Shaping a minibinder for L-rhamnose mutarotase

An arginine projects from a β-strand of L-rhamnose mutarotase from Burkholderia orbicola, placing a positive charge in a site rich in histidines and loop prolines. This surface is the target for a 65-residue minibinder of three helices.

Target: METIAFRMHLHPGKRDEYRRRHDAIWPELADALRAAGISDYWIFLDDDTHHLFAVLKRPADHRIAQLAETDVMRRWWAYMADLMATGPDGRPVEKALEPMFHLE

Starting binder: SEDELRREENRRIYEGFLDEIRRALEEGDEEAFYAAAEDFYDFIGDLDDDEEEEAVAAYLRVLSA

Predicted complex (target, then binder):
Amino acid sequence: METIAFRMHLHPGKRDEYRRRHDAIWPELADALRAAGISDYWIFLDDDTHHLFAVLKRPADHRIAQLAETDVMRRWWAYMADLMATGPDGRPVEKALEPMFHLE
Amino acid sequence: SEDELRREENRRIYEGFLDEIRRALEEGDEEAFYAAAEDFYDFIGDLDDDEEEEAVAAYLRVLSA
């Protein structure tokens, strides 16, 4: 089990809608995230810069790359694209963050 | 004004990132696109909200071109 983190970018003024859509996350998407091996998934907002910071746990045999190709994940990205920085195909603009410290 | 000069310099900087993004799209270089887009969004996140909104609108126009 490893913990990873990455940064994404929310458009200005979209904080409440971003939260609302995740509060009503599609059950099919939640199931797909869990089936890919994702657990303890948090997204934090720095409202001064509009940076979103995601943290999650995944096992060595996770299927996150395969998740990215699923219909439900692609539909979710298209649904969220008006609120956040995405590329031409709707995939979020992300930057992987390097772990600097872990205390058990 | 000094504020106008600062805002003009900010625009010049993020327009440079938008040029990189435009070039990556023209070349079909997905890795270069996401790297430049990340640099762009990292920079504009520190600007005043109205400046950031203007920059986002410019980014969206580049994507739709």
């Amino acid at each position: 089990m490893e913990t990873i983190a990455f940064r994404m970018h929310l458009h200005p003024g979209k904080r409440d809608e971003y939260r609302r859509r995740h509060d009503a996350i599609w059950p099919e998407l939640a199931d797909a995230l869990r089936a890919a091996g994702i657990s303890d998934y948090w997204i934090f907002l720095d409202d001064d810069t509009h940076h979103l910071f995601a943290v999650l746990k995944r096992p060595a045999d996770h299927r996150i790359a395969q998740l990215a190709e699923t219909d439900v994940m692609r539909r979710w990205w298209a649904y969220m694209a008006d609120l956040m920085a995405t590329g031409p195909d709707g995939r979020p603009v992300e930057k992987a963050l390097e772990p600097m410290f872990h205390l058990e | 004004s000094e504020d106008e000069l600062r805002r003009e310099e900010n625009r010049r900087i993020y327009e440079g990132f938008l040029d990189e993004i435009r070039r990556a799209l023209e070349e079909g270089d997905e890795e270069a696109f996401y790297a430049a887009a990340e640099d762009f969004y990292d920079f504009i996140g520190d600007l005043d909200d109205d400046e950031e909104e203007e920059a986002v609108a410019a980014y969206l126009r580049v994507l739709s071109a």

Every structure and binding effect described here is a computer prediction, not a measurement. Each candidate is made from the best design so far, called the baseline, and compared with it. Mutations always belong to the binder, and target residues are labelled as such.

1. E52D shortens a helix 3 glutamate that rests against target P12 and hydrogen-bonds to target H50, while V56Q replaces a valine lying on target H11. The predicted effect is strongly negative. No reliable binding arrangement emerges, perhaps because aspartate fits differently or because polar glutamine replaces a compact nonpolar contact.

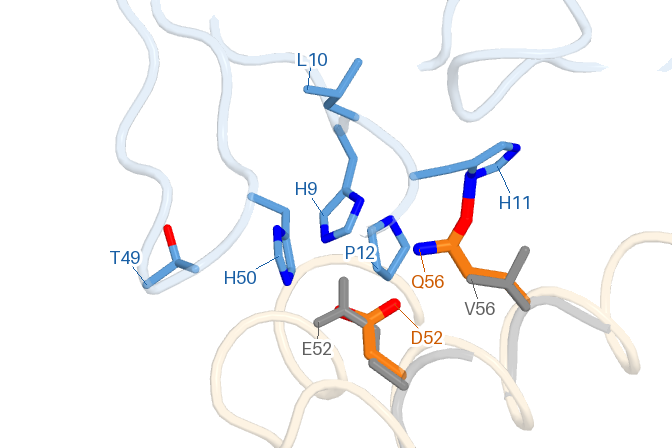
E52D and V56Q near target H11, P12 and H50, with old side chains gray, new ones orange and target residues blue. Each close-up shows one of several predicted models, with close polar atoms joined by dashes; the text goes by what most predictions agree on, which may be fewer bonds.

2. E38N alters a helix 2 glutamate that forms a salt bridge with target R7, hydrogen-bonds to target H9 and contacts target V93 and K95. E52G removes the side chain facing target P12 and H50. This candidate is expected to be a stronger binder and becomes the baseline. N38 keeps the H9 bond and adds one to the backbone of target E94, while G52 only grazes P12. Binder Y41 and D42 gain hydrogen bonds to target H11 and H51, respectively, although binder Y34 and E53 lose contacts. Helix 2 may now sit better against the histidines.

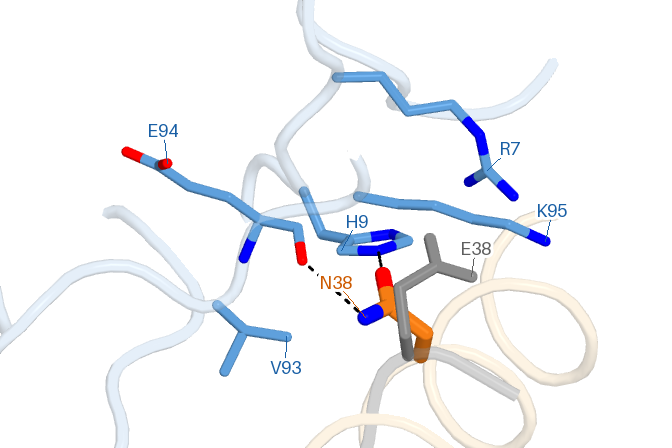
E38N beside target R7, H9 and E94.

3. Y41I replaces the tyrosine lying against target H9, H11 and A85, and D42R reverses the charge paired with target R7. Together they are predicted to diminish binding sharply. The binder can no longer be placed with confidence, plausibly because it loses a broad ring and sets arginine against arginine.

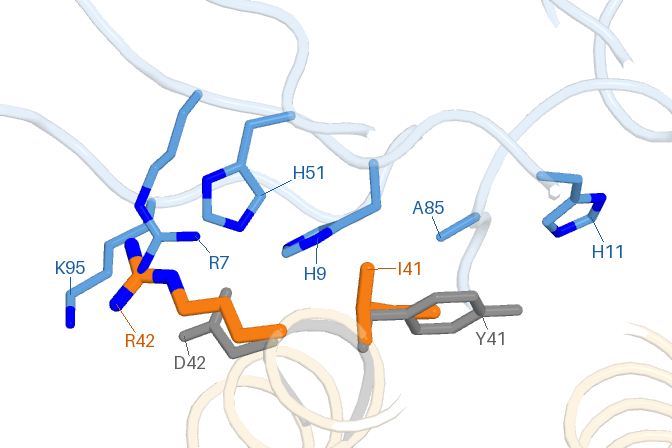
Y41I and D42R laid onto the baseline pose, near target R7, H9 and H11.

4. N38L removes the amide bonded to target H9 and E94, while D49Y enlarges a helix 3 residue that brushes target P12 and H50. A much weaker binder is expected. The complex is uncertain, but leucine's inability to form side-chain hydrogen bonds is a likely factor.

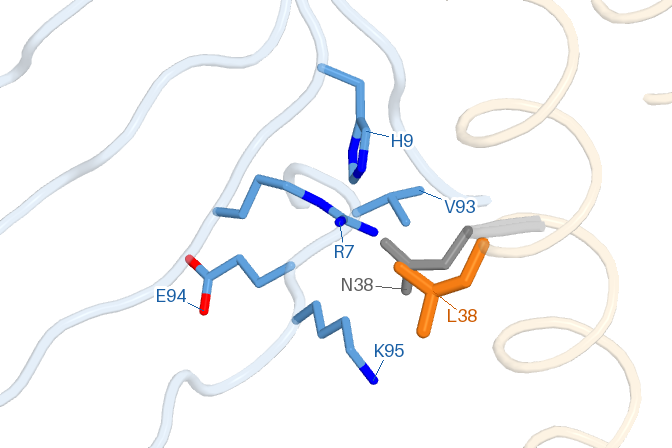
N38L with target H9, V93 and E94.

5. E53Q neutralizes a helix 3 residue at the fringe of target P12, and L60Q replaces a leucine with no consistent target contact. The predicted effect is positive, and both mutations are kept. Q53 stays at the fringe and Q60 only skims target H11 and A81, so the contacts do not explain the gain.

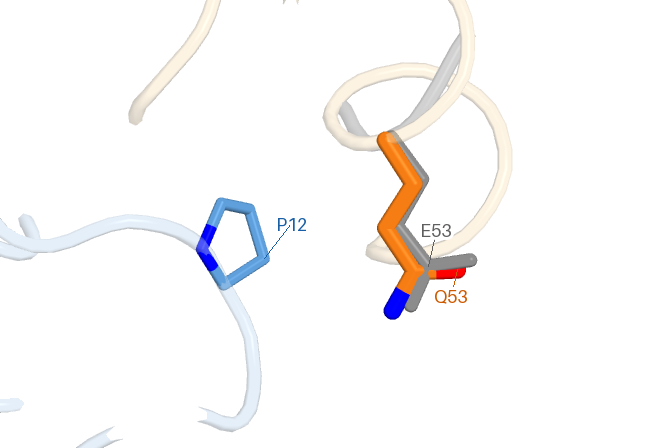
E53Q next to target P12.

6. D42N takes the charge from the aspartate that engages target R7 and H51. Y59L removes a helix 3 hydrogen bond to the backbone of target T86. The pair is predicted to diminish binding greatly. No dependable pose remains, which may reflect loss of the salt bridge, the tyrosine hydroxyl or both.

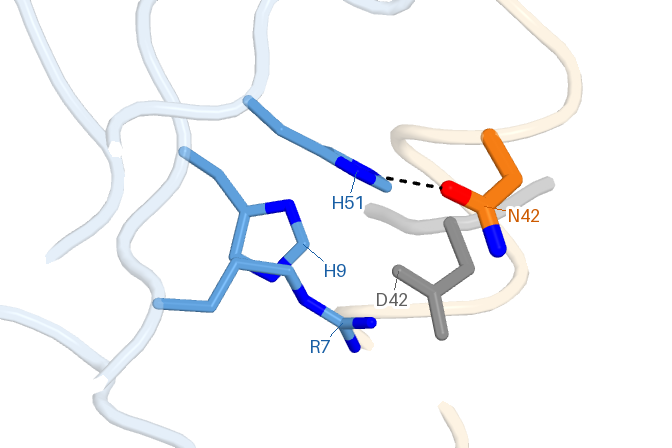
D42N among target R7, H9 and H51.

7. Y41T and Y59N put small polar residues in place of the tyrosines that reach target H11 and T86, respectively. This candidate is expected to be a far weaker binder. Its placement is unresolved; both replacements can hydrogen-bond, but they are probably too short to reach the same partners.

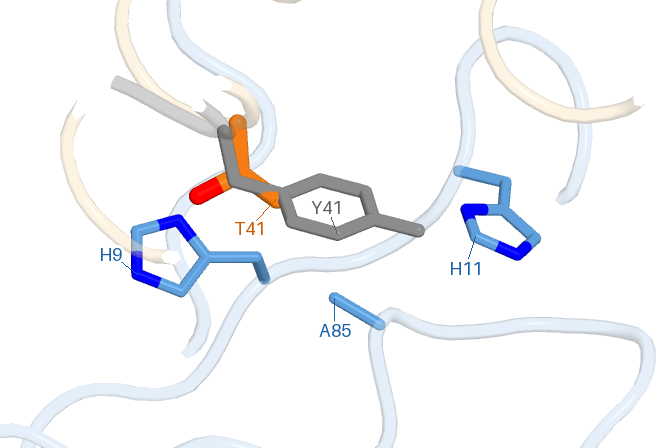
Y41T facing target H9, H11 and A85.

8. N38E restores glutamate where asparagine bonds to target H9 and E94, and Y59H shortens the ring residue bonded to target T86. The predicted effect is strongly negative, with no convincing pose. Since the starting design docks with E38, suspicion falls on Y59H, although it is not tested alone.

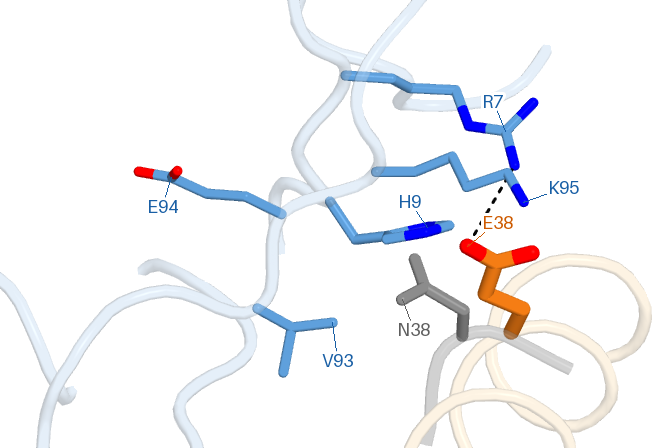
N38E near target R7, H9 and E94.

9. A37F enlarges a helix 2 alanine that sits on target V93, while G52E returns glutamate to a position just touching target P12. The combination is predicted to diminish binding severely. No clear complex forms, possibly because a phenyl ring cannot fit the space of a methyl group.

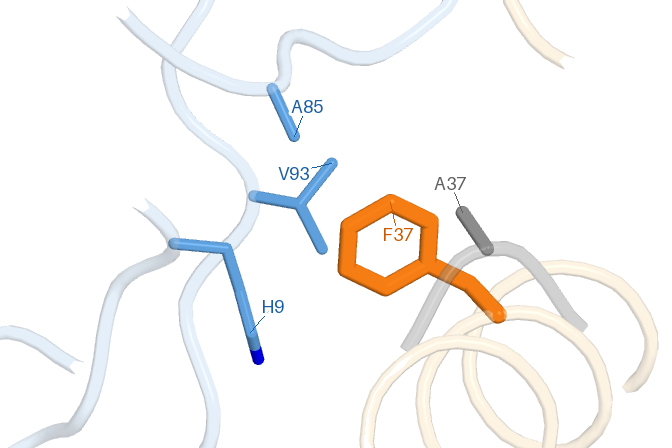
A37F beside target H9, A85 and V93.

10. Y34W enlarges the helix 2 ring resting on target V93, and L63F replaces the helix 3 leucine covering target G87 and P88. A weaker binder is expected. W34 reaches G87 as well as V93, but F63 retains only P88, suggesting that the bulkier pair fits this loop less well.

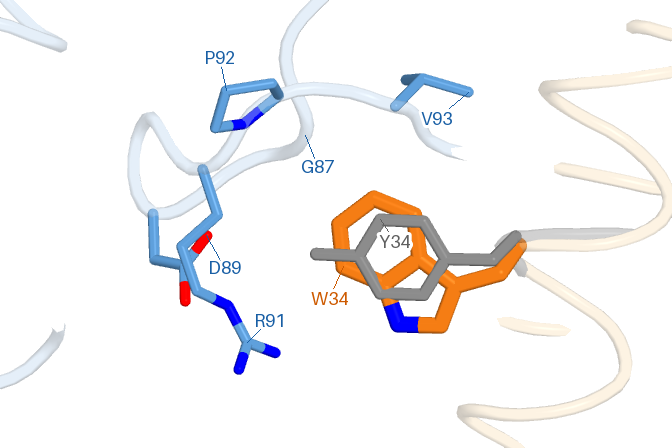
Y34W with target G87, D89 and V93.

11. Y14W in helix 1 and A36L in helix 2 enlarge residues that have no regular contact with the target. They are predicted to boost binding, and both enter the baseline. Neither new side chain joins the interface, yet binder Y34 regains its contact with target G87 and its hydrogen bond to target D89, and binder N38 settles against target V93. Altered packing within the binder may be adjusting helix 2.

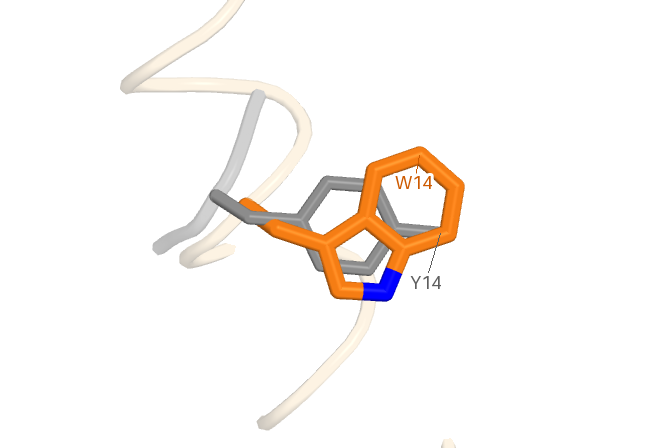
Y14W, with no target residue near enough to draw.

12. E8R in helix 1 and D48P in a binder loop change residues outside the interface, while D46G trims a helix 2 aspartate that grazes target D48 and T49. The predicted effect is positive, and all three are carried forward. None makes a lasting target contact, but binder D49 gains a hydrogen bond to target H50 and binder Q53 closes onto target P12. Glycine and proline may reshape the turn into helix 3, and less negative charge near target D48 could also help.

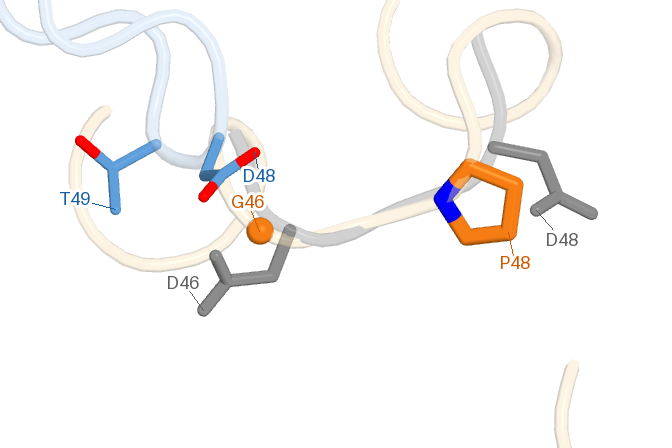
Binder mutations D46G and D48P near target D48 and T49.

13. F33Y adds a hydroxyl to the helix 2 ring lying over target G87 and P88. N38Y replaces the asparagine nestled among target H9, V93, E94 and K95. The candidate is expected to be a much weaker binder. It lacks a trustworthy pose, and crowding at position 38 is one plausible cause.

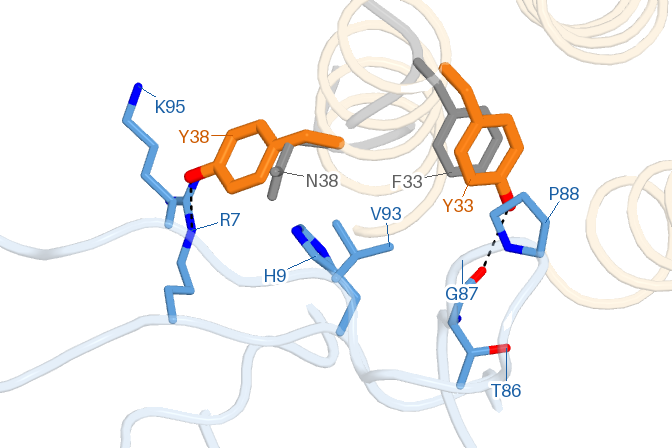
N38Y and F33Y with target H9, G87, P88 and V93.

14. F33E exchanges the ring on target G87 and P88 for an acid, and G52E adds another acid where glycine skims target P12. These mutations are predicted to diminish binding steeply. The docking becomes uncertain, probably in part because a carboxylate is a poor substitute for an aromatic face against proline.

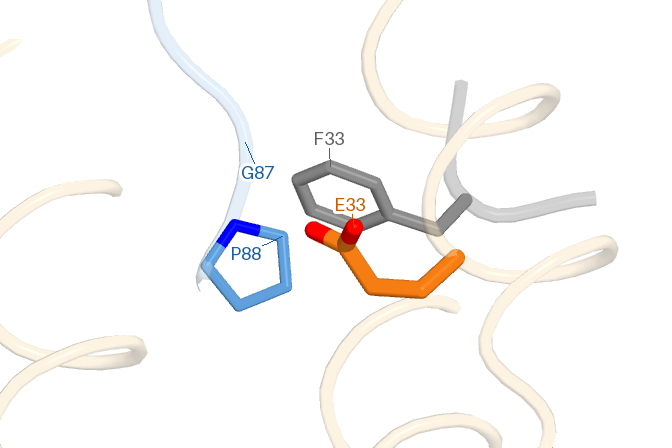
F33E beside target G87 and P88.

15. N38K replaces the amide bonded to target H9 and E94, G45N alters a helix 2 glycine with a backbone hydrogen bond to target H50, and G52Q adds a side chain near target P12. The predicted effect is strongly negative, and no settled pose is found. Lysine may be repelled by target R7 and K95, while the added side chains may obstruct close approach.

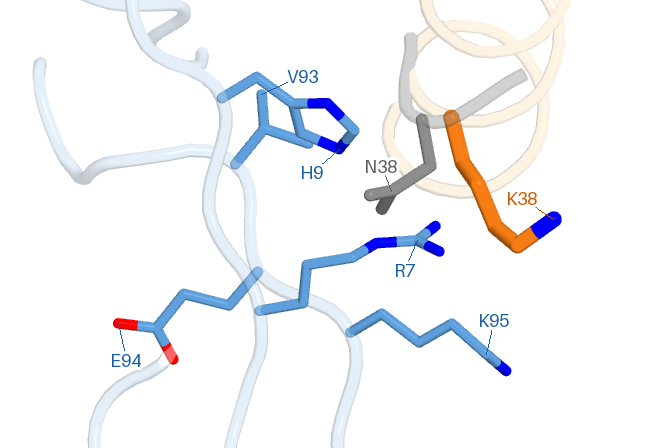
N38K among target R7, H9, E94 and K95.

16. F33W and L63F enlarge two residues that share target G87 and P88. A far weaker binder is expected. Both new rings still contact that pair, but binder Y34 loses its hold on target G87 and D89. The extra bulk may displace the binder from this loop, a cost apparently not repaid by separating the like charges of binder E30 and target D89.

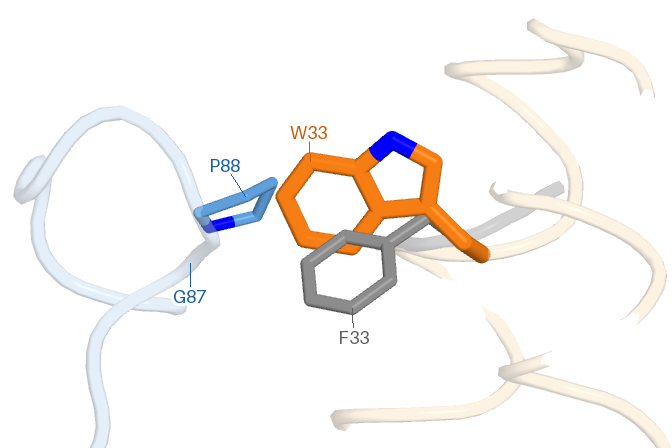
F33W against target G87 and P88.

17. Y41A strips away the ring that meets target H9, H11 and A85, and L63N puts a polar amide where leucine covers target G87 and P88. The pair is predicted to diminish binding greatly. No credible complex results, presumably because packing is lost in two separate patches.

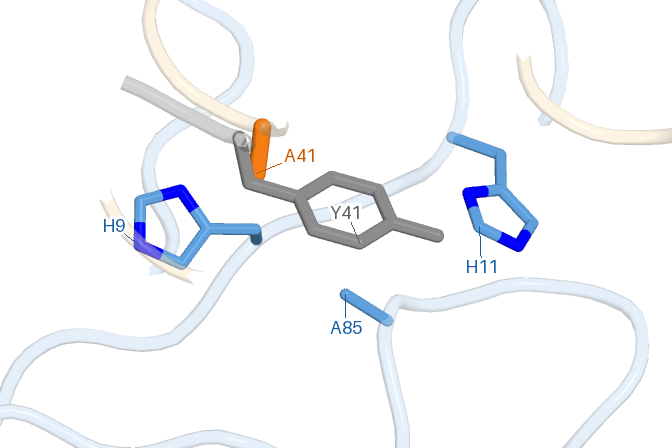
Y41A near target H9, H11 and A85.

18. A37V adds branching to the residue on target V93, while N38H substitutes a ring for the amide bonded to target H9 and E94. The predicted effect is negative. V37 still meets V93 and H38 preserves both hydrogen bonds, but binder F33 and Y34 lose contact with target G87. The larger side chains may lever helix 2 away from that loop.

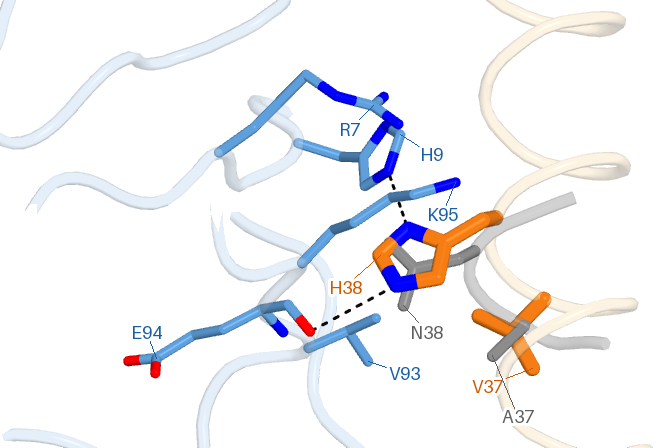
N38H and A37V with target H9, V93 and E94.

Candidate 12 is the best design overall and is expected to be a far stronger binder than the start, with a confidently modelled interface. It carries E8R, Y14W, A36L, E38N, D46G, D48P, E52G, E53Q and L60Q.

Final binder: SEDELRRRENRRIWEGFLDEIRRALEEGDEEAFYALANDFYDFIGGLPDDEGQEAVAAYQRVLSA

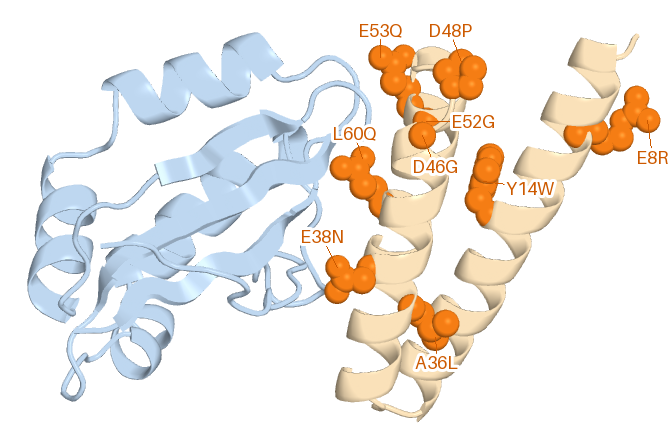
The final complex, with the target pale blue, the binder pale orange and side chains that differ from the start as orange spheres.

Because the mutations come in groups, preferences at single positions are inferences. On helix 2, the predictions favor a small A37 against target V93, a compact amide at N38 for target H9 and E94, an aromatic Y41 across target H9 and H11, and an acidic D42 opposite target R7. The target loop from T86 to D89 is best served by nonpolar binder F33 and L63, with hydrogen bonds from binder Y34 and Y59. Near target H11, P12 and H50, the favored binder combines glycines at 45 and 52 with polar D49 and Q53 and a nonpolar V56.

Changes outside the interface can also improve predicted binding, apparently by adjusting how these residues sit. The predictions argue against extra bulk at binder positions 33, 37, 38 and 63, against shortening its tyrosines at 41 and 59, and against placing positive charge beside target R7.